Mutating a minibinder against a bacterial MoaD/ThiS family protein

The target was a bacterial MoaD/ThiS family protein: MKITLKLFASLAVHLPAEARSSHKVDLDVDPGTTVLDVIRRQGVPEALCAIVLIDGVWVARPDRATRAMSEGQVLAVWPPVAGG

The starting binder was: SGVDREKYREFLRKLRPLYRELLRERDSDRMAEILRRIAREARKAGPEVGDEMDLIVDSYLYAKALYEQMGMSPEEFERYVSAAKRKIGRFDQ

Predicted starting complex, target first:
């Protein structure tokens, strides 16, 4: 299934170089892939994922390991620290 | 440019009622829904307009998450809301 991953601010270094200016990459993932699975696959340290949204909806940290992605969803991740 | 003039005019035509709806809306969840509709229409006009509108929507969703979950003040959230409305309003000129 296909999803879009968006990584903002300092997290963009975990995207392919050509995707960093757009802050997004399209991924093919297996059914049942969780939010945390995607974060780990991209090499993003879990401690740096302060805000996680699926299609604009907050995913609390305890839920990330069990929250499965669905076809066409957008996973957006921001690091800690407002403004920076 | 990646913008088709006819598709861009169609986007502006569809944007106007959605922008009026956005200006009257006070609920943060309903604002997010309206913004997503605007972004979908922008994507139809082309990748450049679509990417620009996506960034406006993403900035709003970031602020909404900080406001609802991480203690952003109502005053600071309102600055993000106003900025989104101003940026979108520039398309309506």
């Amino acid at each position: 299934m296909k999803i879009t991953l968006k990584l903002f601010a300092s997290l963009a270094v975990h995207l392919p170089a050509e995707a960093r200016s757009s802050h997004k990459v399209d991924l093919d993932v297996d059914p049942g892939t969780t939010v945390l699975d995607v974060i780990r696959r991209q090499g993003v340290p879990e401690a740096l994922c302060a805000i996680v949204l699926i299609d604009g909806v907050w995913v609390a940290r305890p839920d990330r390991a069990t929250r499965a992605m669905s076809e066409g969803q957008v996973l957006a991740v921001w690091p800690p620290v407002a403004g920076g | 440019s990646g913008v088709d003039r006819e598709k861009y005019r169609e986007f502006l035509r569809k944007l106007r009622p959605l922008y009026r709806e956005l200006l009257r809306e006070r609920d943060s969840d309903r604002m997010a829904e309206i913004l997503r509709r605007i972004a979908r229409e922008a994507r139809k006009a082309g990748p450049e307009v679509g990417d620009e509108m996506d960034l406006i929507v993403d900035s709003y969703l970031y602020a909404k998450a900080l406001y609802e979950q991480m203690g952003m003040s109502p005053e600071e959230f309102e600055r993000y809301v106003s900025a989104a409305k101003r940026k979108i309003g520039r398309f309506d000129q």

All structures and effects on binding described here are a model's predictions, and none was measured.

The first variant carried D54→W, L55→Y and Q69→F, all in the binder's third helix. In the starting baseline, D54 grazed target K6 and K24, L55 had no lasting contact, and Q69 lay against target W58. The set was a predicted loss for binding. Binder W54 only brushed target K6, Y55 reached target H23, and F69 stayed against target W58. These contacts did not explain the loss.

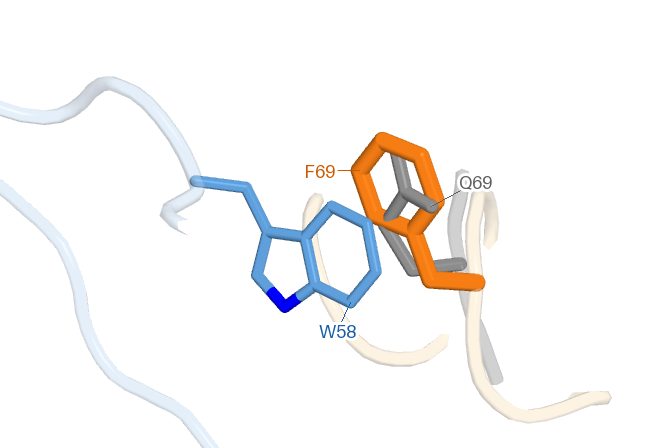
Binder Q69→F beside target W58, with the old side chain in gray, the new one in orange and the target in blue. Each close-up shows one of several predicted models, with close polar atoms joined by dashes; the text follows the consensus of the predictions, so the two can differ.

D54→N and Y62→R changed the same peripheral aspartate and a third-helix tyrosine that rested on target I51 and W78. The pair appeared severely detrimental to predicted binding. The model could not place this variant reliably. Trading an aromatic ring for a charge beside hydrophobic residues may have hurt, as may removing an acid near two target lysines.

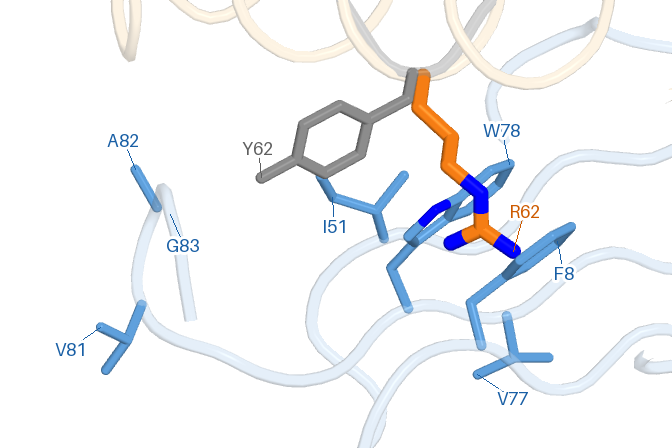
Binder Y62→R, overlaid on the baseline pose, near target I51, W78 and V81.

Y62→R was then paired with L55→H, again replacing the ring on target I51 and W78, along with a leucine that had no stable partner. With these mutations, predicted binding was about unchanged. Binder H55 found no partner either, while R62 kept target W78 but not I51. Arginine can lie flat on an indole ring, which may have compensated here. The previous collapse therefore could not be blamed on Y62→R alone.

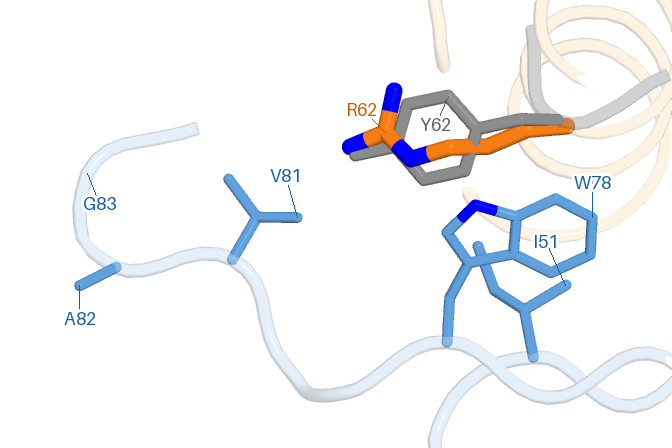
Binder Y62→R with target I51, W78 and V81.

A65→L, in the third helix, and M70→I, in the following loop, altered two residues that both touched target I51 and W58. The model's call was far worse, and no dependable binding geometry emerged. Both positions stayed hydrophobic, so shape was the likelier problem: leucine may not have fitted where a methyl group sat, and isoleucine is less pliable than methionine.

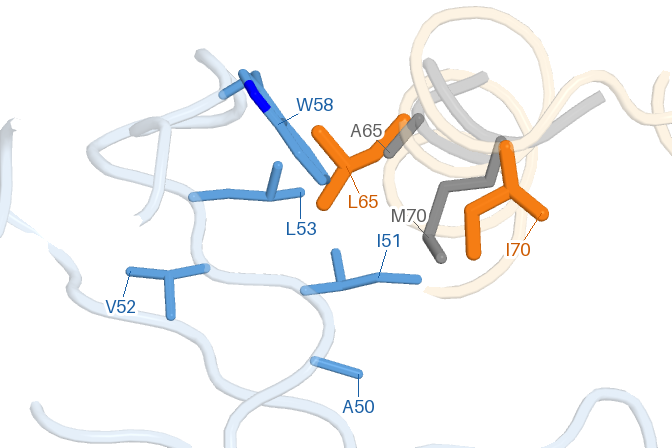
Binder A65→L and M70→I, overlaid on the baseline pose, near target I51, L53 and W58.

Y62→V, A65→Y and Q69→M rewrote three successive helical turns that together covered target I51, W58 and W78. This was a large loss for computed binding, with the binder's position left uncertain. Moving the bulky ring from position 62 to 65 plausibly opened a gap at one site and crowded the other.

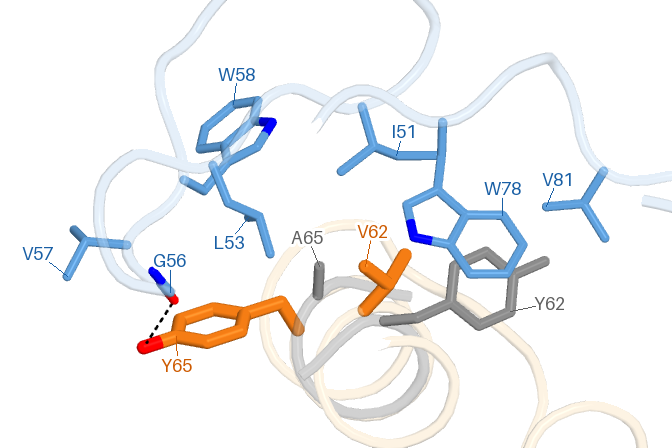
Binder Y62→V and A65→Y with target I51, W58 and W78.

Y62→V was also combined with A65→R, replacing the tyrosine on target I51 and W78 and the alanine on target I51 and W58. In the model this appeared highly detrimental to binding. There was no trustworthy complex to inspect, but a long, charged side chain would be expected to suit the alanine's close hydrophobic surroundings poorly.

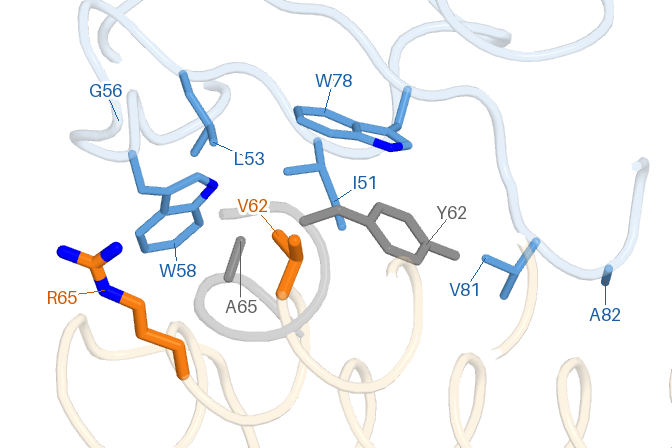
Binder Y62→V and A65→R with target I51, W58 and W78.

D58→F and L66→D lay in the third helix, where D58 formed a salt bridge with target K6 and leaned on target F8, and L66 touched target I51. If both mutations were made, binding would probably be badly compromised. The model found no convincing placement. The pair removed a complementary charge and introduced an acid beside a hydrophobic residue, and either could have been costly.

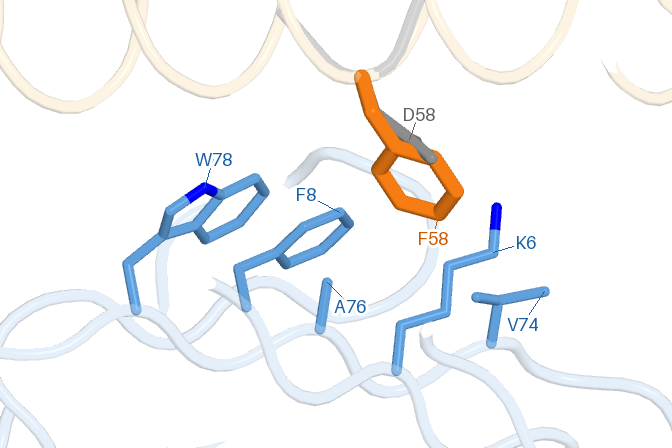
Binder D58→F, overlaid on the baseline pose, near target K6, F8 and W78.

A63→G, in the third helix, and P74→L, in the fourth, changed residues with no sustained target contact. The predicted call was better, and this variant became the baseline. Neither new residue engaged the target, so contacts offered no explanation. An indirect effect on how the two helices sat together was one possibility.

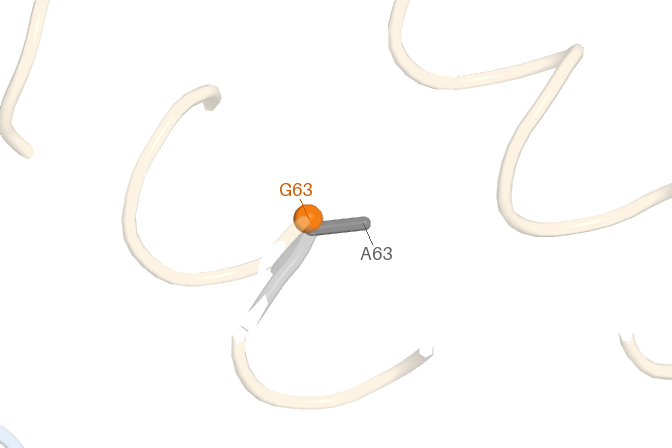
Binder A63→G, with no target residue near enough to be drawn.

D54→Y, D58→Y and L61→T replaced both acids near target K6 and a third-helix leucine that covered target G56. Together they were a heavy predicted loss for binding, and the binder could not be positioned with confidence. As with D58→F, an aromatic ring could not supply the salt bridge, although the accompanying mutations may have mattered as much.

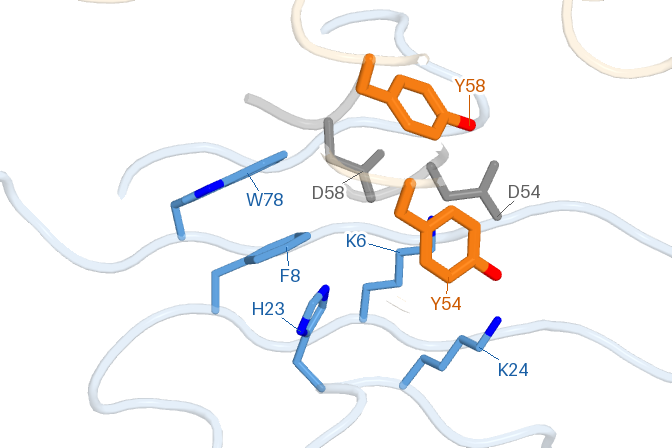
Binder D58→Y and D54→Y, overlaid on the baseline pose, near target K6, F8 and K24.

L61→I and Q69→H changed the residues lying on target G56 and W58, respectively. The pair appeared detrimental to modelled binding. Binder H69 retained target W58, but I61 left target G56 and only skimmed target L53. Binder A65 shifted from target W58 to L53, and binder R36 lost its hydrogen bond to the backbone of target D55. Isoleucine branches closer to the backbone than leucine and may have nudged the helix, at a cost that a new salt bridge from binder D54 to target K24 did not repay.

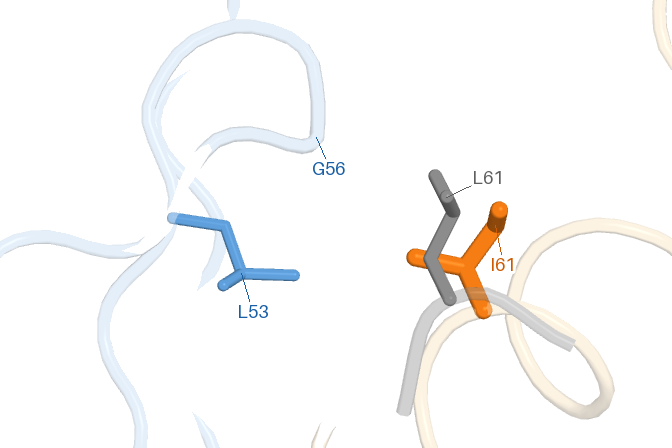
Binder L61→I with target L53 and G56.

L61→Y and Y62→W enlarged the leucine on target G56 and the tyrosine on target I51 and W78. With both in place, binding would probably be severely compromised. No reliable complex was obtained. Glycine lets a partner approach the target's backbone closely, so there may have been little room for two bulkier neighbours.

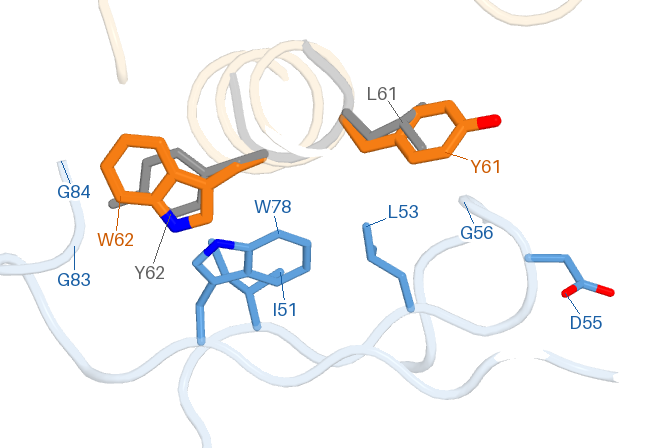
Binder Y62→W and L61→Y with target I51, G56 and W78.

D51→E lengthened a third-helix acid that formed a salt bridge with target K24, and Q69→N shortened the amide on target W58. The computed call was worse. Binder N69 still met target W58, but E51 made only glancing contact with target K24. The lost salt bridge may have contributed, even though binder R43 no longer held its like charge near that lysine.

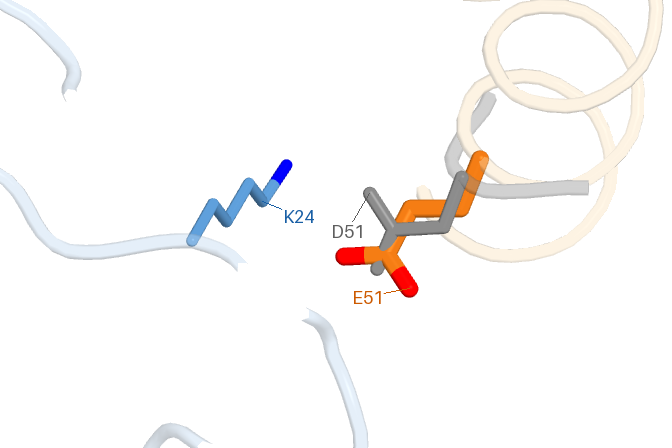
Binder D51→E with target K24.

L55→F, L61→I and A65→V came next. In the baseline, L55 lightly touched target F8 and H23, L61 covered target G56, and A65 sat against target I51 and W58. The trio was a large predicted loss for binding. Binder F55 made fuller contact with its two partners and V65 kept both of its own, but I61 only grazed target L53 and G56, and binder R36 again lost its hydrogen bond. Extra contact at the edge apparently could not offset a poorer central fit.

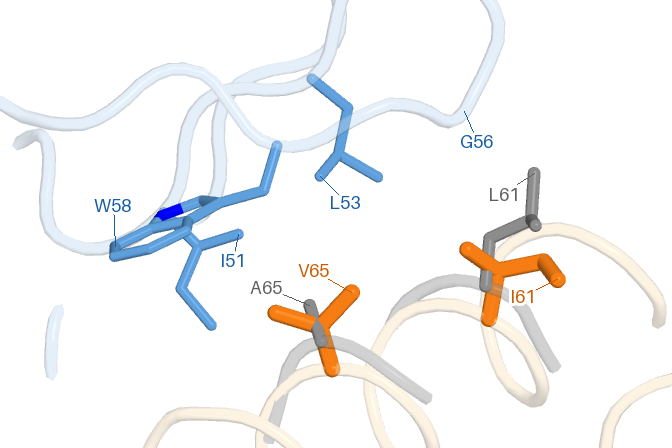
Binder A65→V and L61→I with target I51, L53, G56 and W58.

Q69→H returned alongside E76→R. The glutamine rested on target W58, while the glutamate, in the fourth helix, had no regular target partner. The pair appeared beneficial to predicted binding and joined the baseline. Binder H69 lay against target W58, and R76 stayed out of the interface. A histidine ring may suit the tryptophan, though the charge reversal could equally have helped indirectly. The result also pointed to L61→I as the likelier culprit in its earlier pairing with Q69→H.

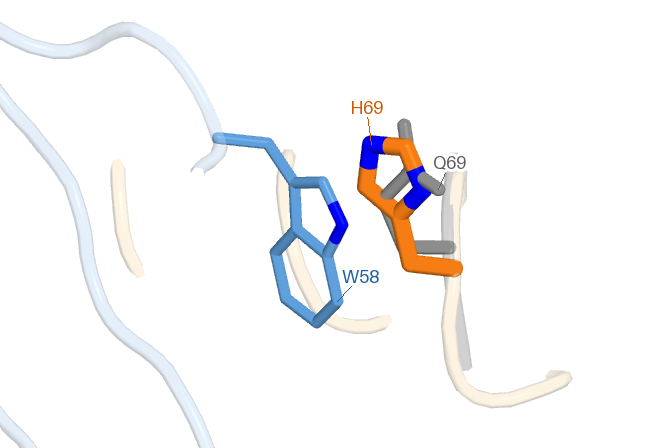
Binder Q69→H with target W58.

L55→N, L61→I and M70→K replaced residues that, in order, brushed target H23, covered target G56 and lay on target W58. If these mutations were made, binding would probably be compromised. Binder N55 still brushed target H23, I61 again sat loosely, and K70 only skimmed target A50, I51 and W58. Binder A65 also slid from target W58 to L53. Thinner hydrophobic cover over that tryptophan was a plausible cause.

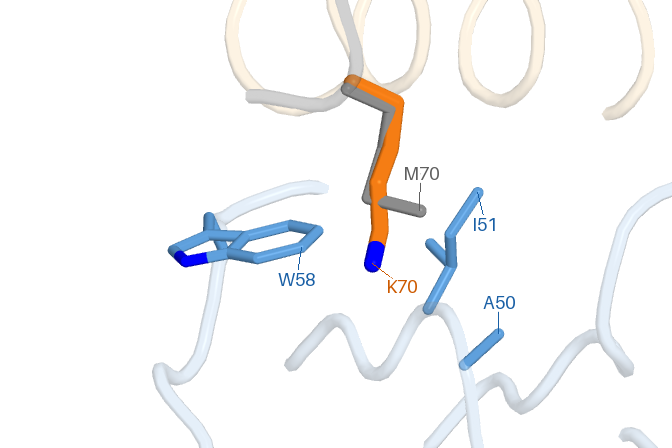
Binder M70→K with target A50, I51 and W58.

R36→F, L66→A and E78→L spanned the second, third and fourth helices. By now R36 only grazed target D55, while L66 lay on target I51 and E78 had no persistent contact. The model's call was better, and all three entered the baseline. Binder F36 lightly touched target D55 and G56, A66 kept just a faint contact with target I51, and L78 remained off the target. The contacts did not account for the gain, which may have come from packing within the binder.

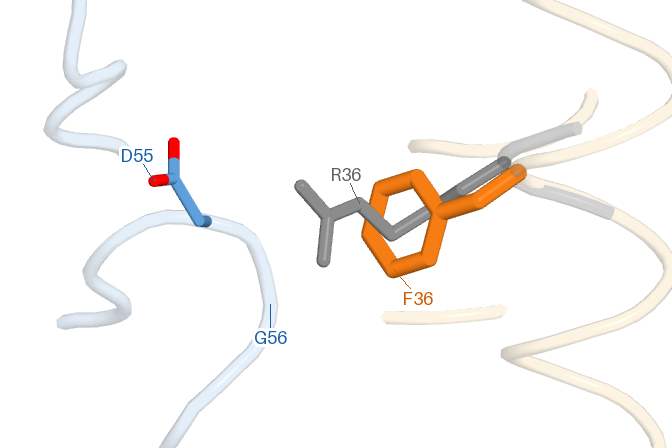
Binder R36→F with target D55 and G56.

D51→E, L61→E and Y80→I altered the acid paired with target K24, the leucine on target G56 and a fourth-helix tyrosine outside the interface. This was a loss for computed binding. Binder E51 kept the salt bridge this time, and binder R43 was no longer close to target K24, yet E61 scarcely reached target L53 and G56. A charge in place of the leucine's nonpolar contact was the likeliest liability, though it was not tested alone.

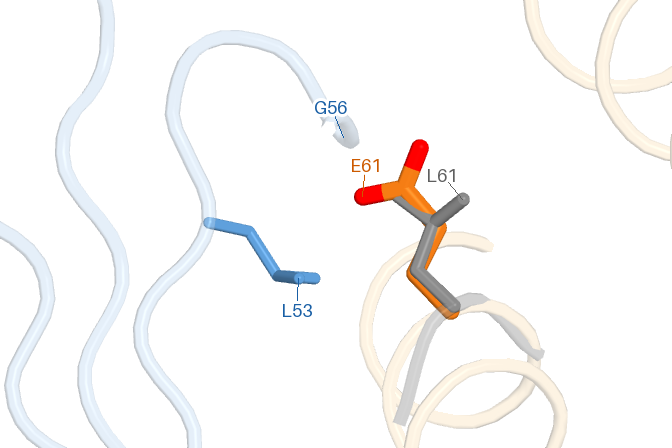
Binder L61→E with target L53 and G56.

F36→L and Y62→Q removed two rings, one brushing target D55 and G56 and the other now spanning target I51, W78 and V81. The pair appeared detrimental to binding in the model. Binder L36 grazed only target D55. Binder Q62 lay on target W78 and hydrogen-bonded to it but gave up the other two partners, and binder M70 lost target I51. The new bond probably did not make up for the lost hydrophobic contact.

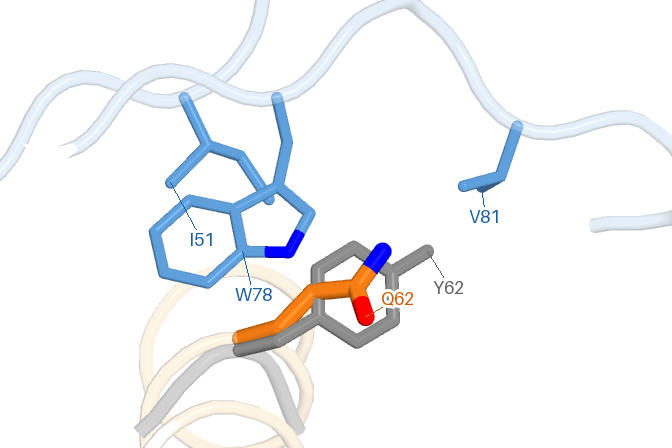
Binder Y62→Q with target I51, W78 and V81.

L61→A, Y62→R and M72→Q changed the leucine on target G56, the tyrosine on target I51, W78 and V81, and a loop methionine with no firm target contact. With all three, binding would probably be greatly compromised. The binder's placement became unreliable. Arginine at 62 had been tolerated once with L61 intact, so losing both neighbouring side chains may have removed too much support.

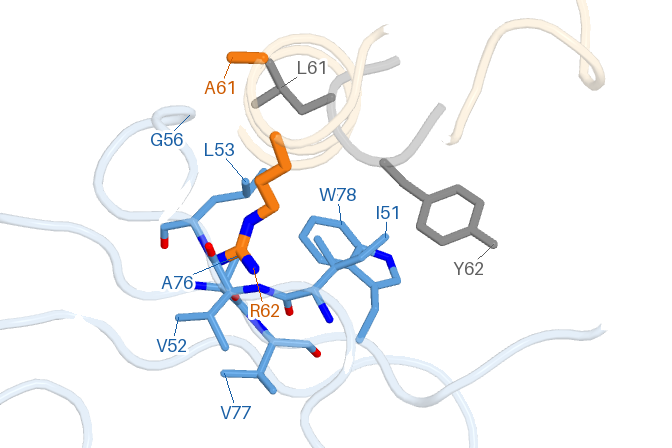
Binder Y62→R and L61→A, overlaid on the baseline pose, near target I51, G56 and W78.

The best design carried R36→F, A63→G, L66→A, Q69→H, P74→L, E76→R and E78→L. It was predicted to be far better than the starting binder, with a confidently modelled interface.

Its sequence was: SGVDREKYREFLRKLRPLYRELLRERDSDRMAEILFRIAREARKAGPEVGDEMDLIVDSYLYGKAAYEHMGMSLERFLRYVSAAKRKIGRFDQ

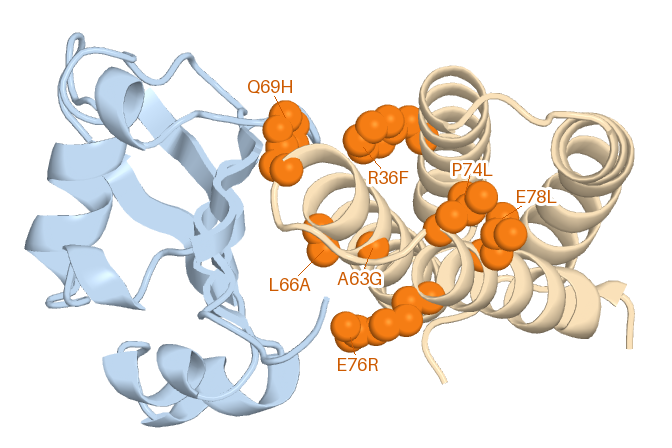
The whole final complex, with the target in pale blue, the binder in pale orange and side chains that differ from the start as orange spheres.

For this target, the predictions favored a helix laid across the hydrophobic surface of target I51, W58 and W78. On the binder, that meant leucine at 61 over target G56, tyrosine at 62 across target I51, W78 and V81, and a small alanine at 65 against target I51 and W58. Histidine at 69 and a flexible methionine at 70 completed the cover of target W58. Further along the interface, binder D51 and D58 supplied negative charges for target K24 and K6, with D58 also resting on target F8.

The predictions disfavored every variant that enlarged binder A65, replaced binder L61 or M70, lengthened binder D51 or put an aromatic ring at binder position 58, although each of those mutations came with others. A new hydrogen bond or added bulk at the rim did not rescue variants that also changed the central contacts. What the predictions favored was keeping that core and both salt bridges while varying the positions around them, including some that did not touch the target.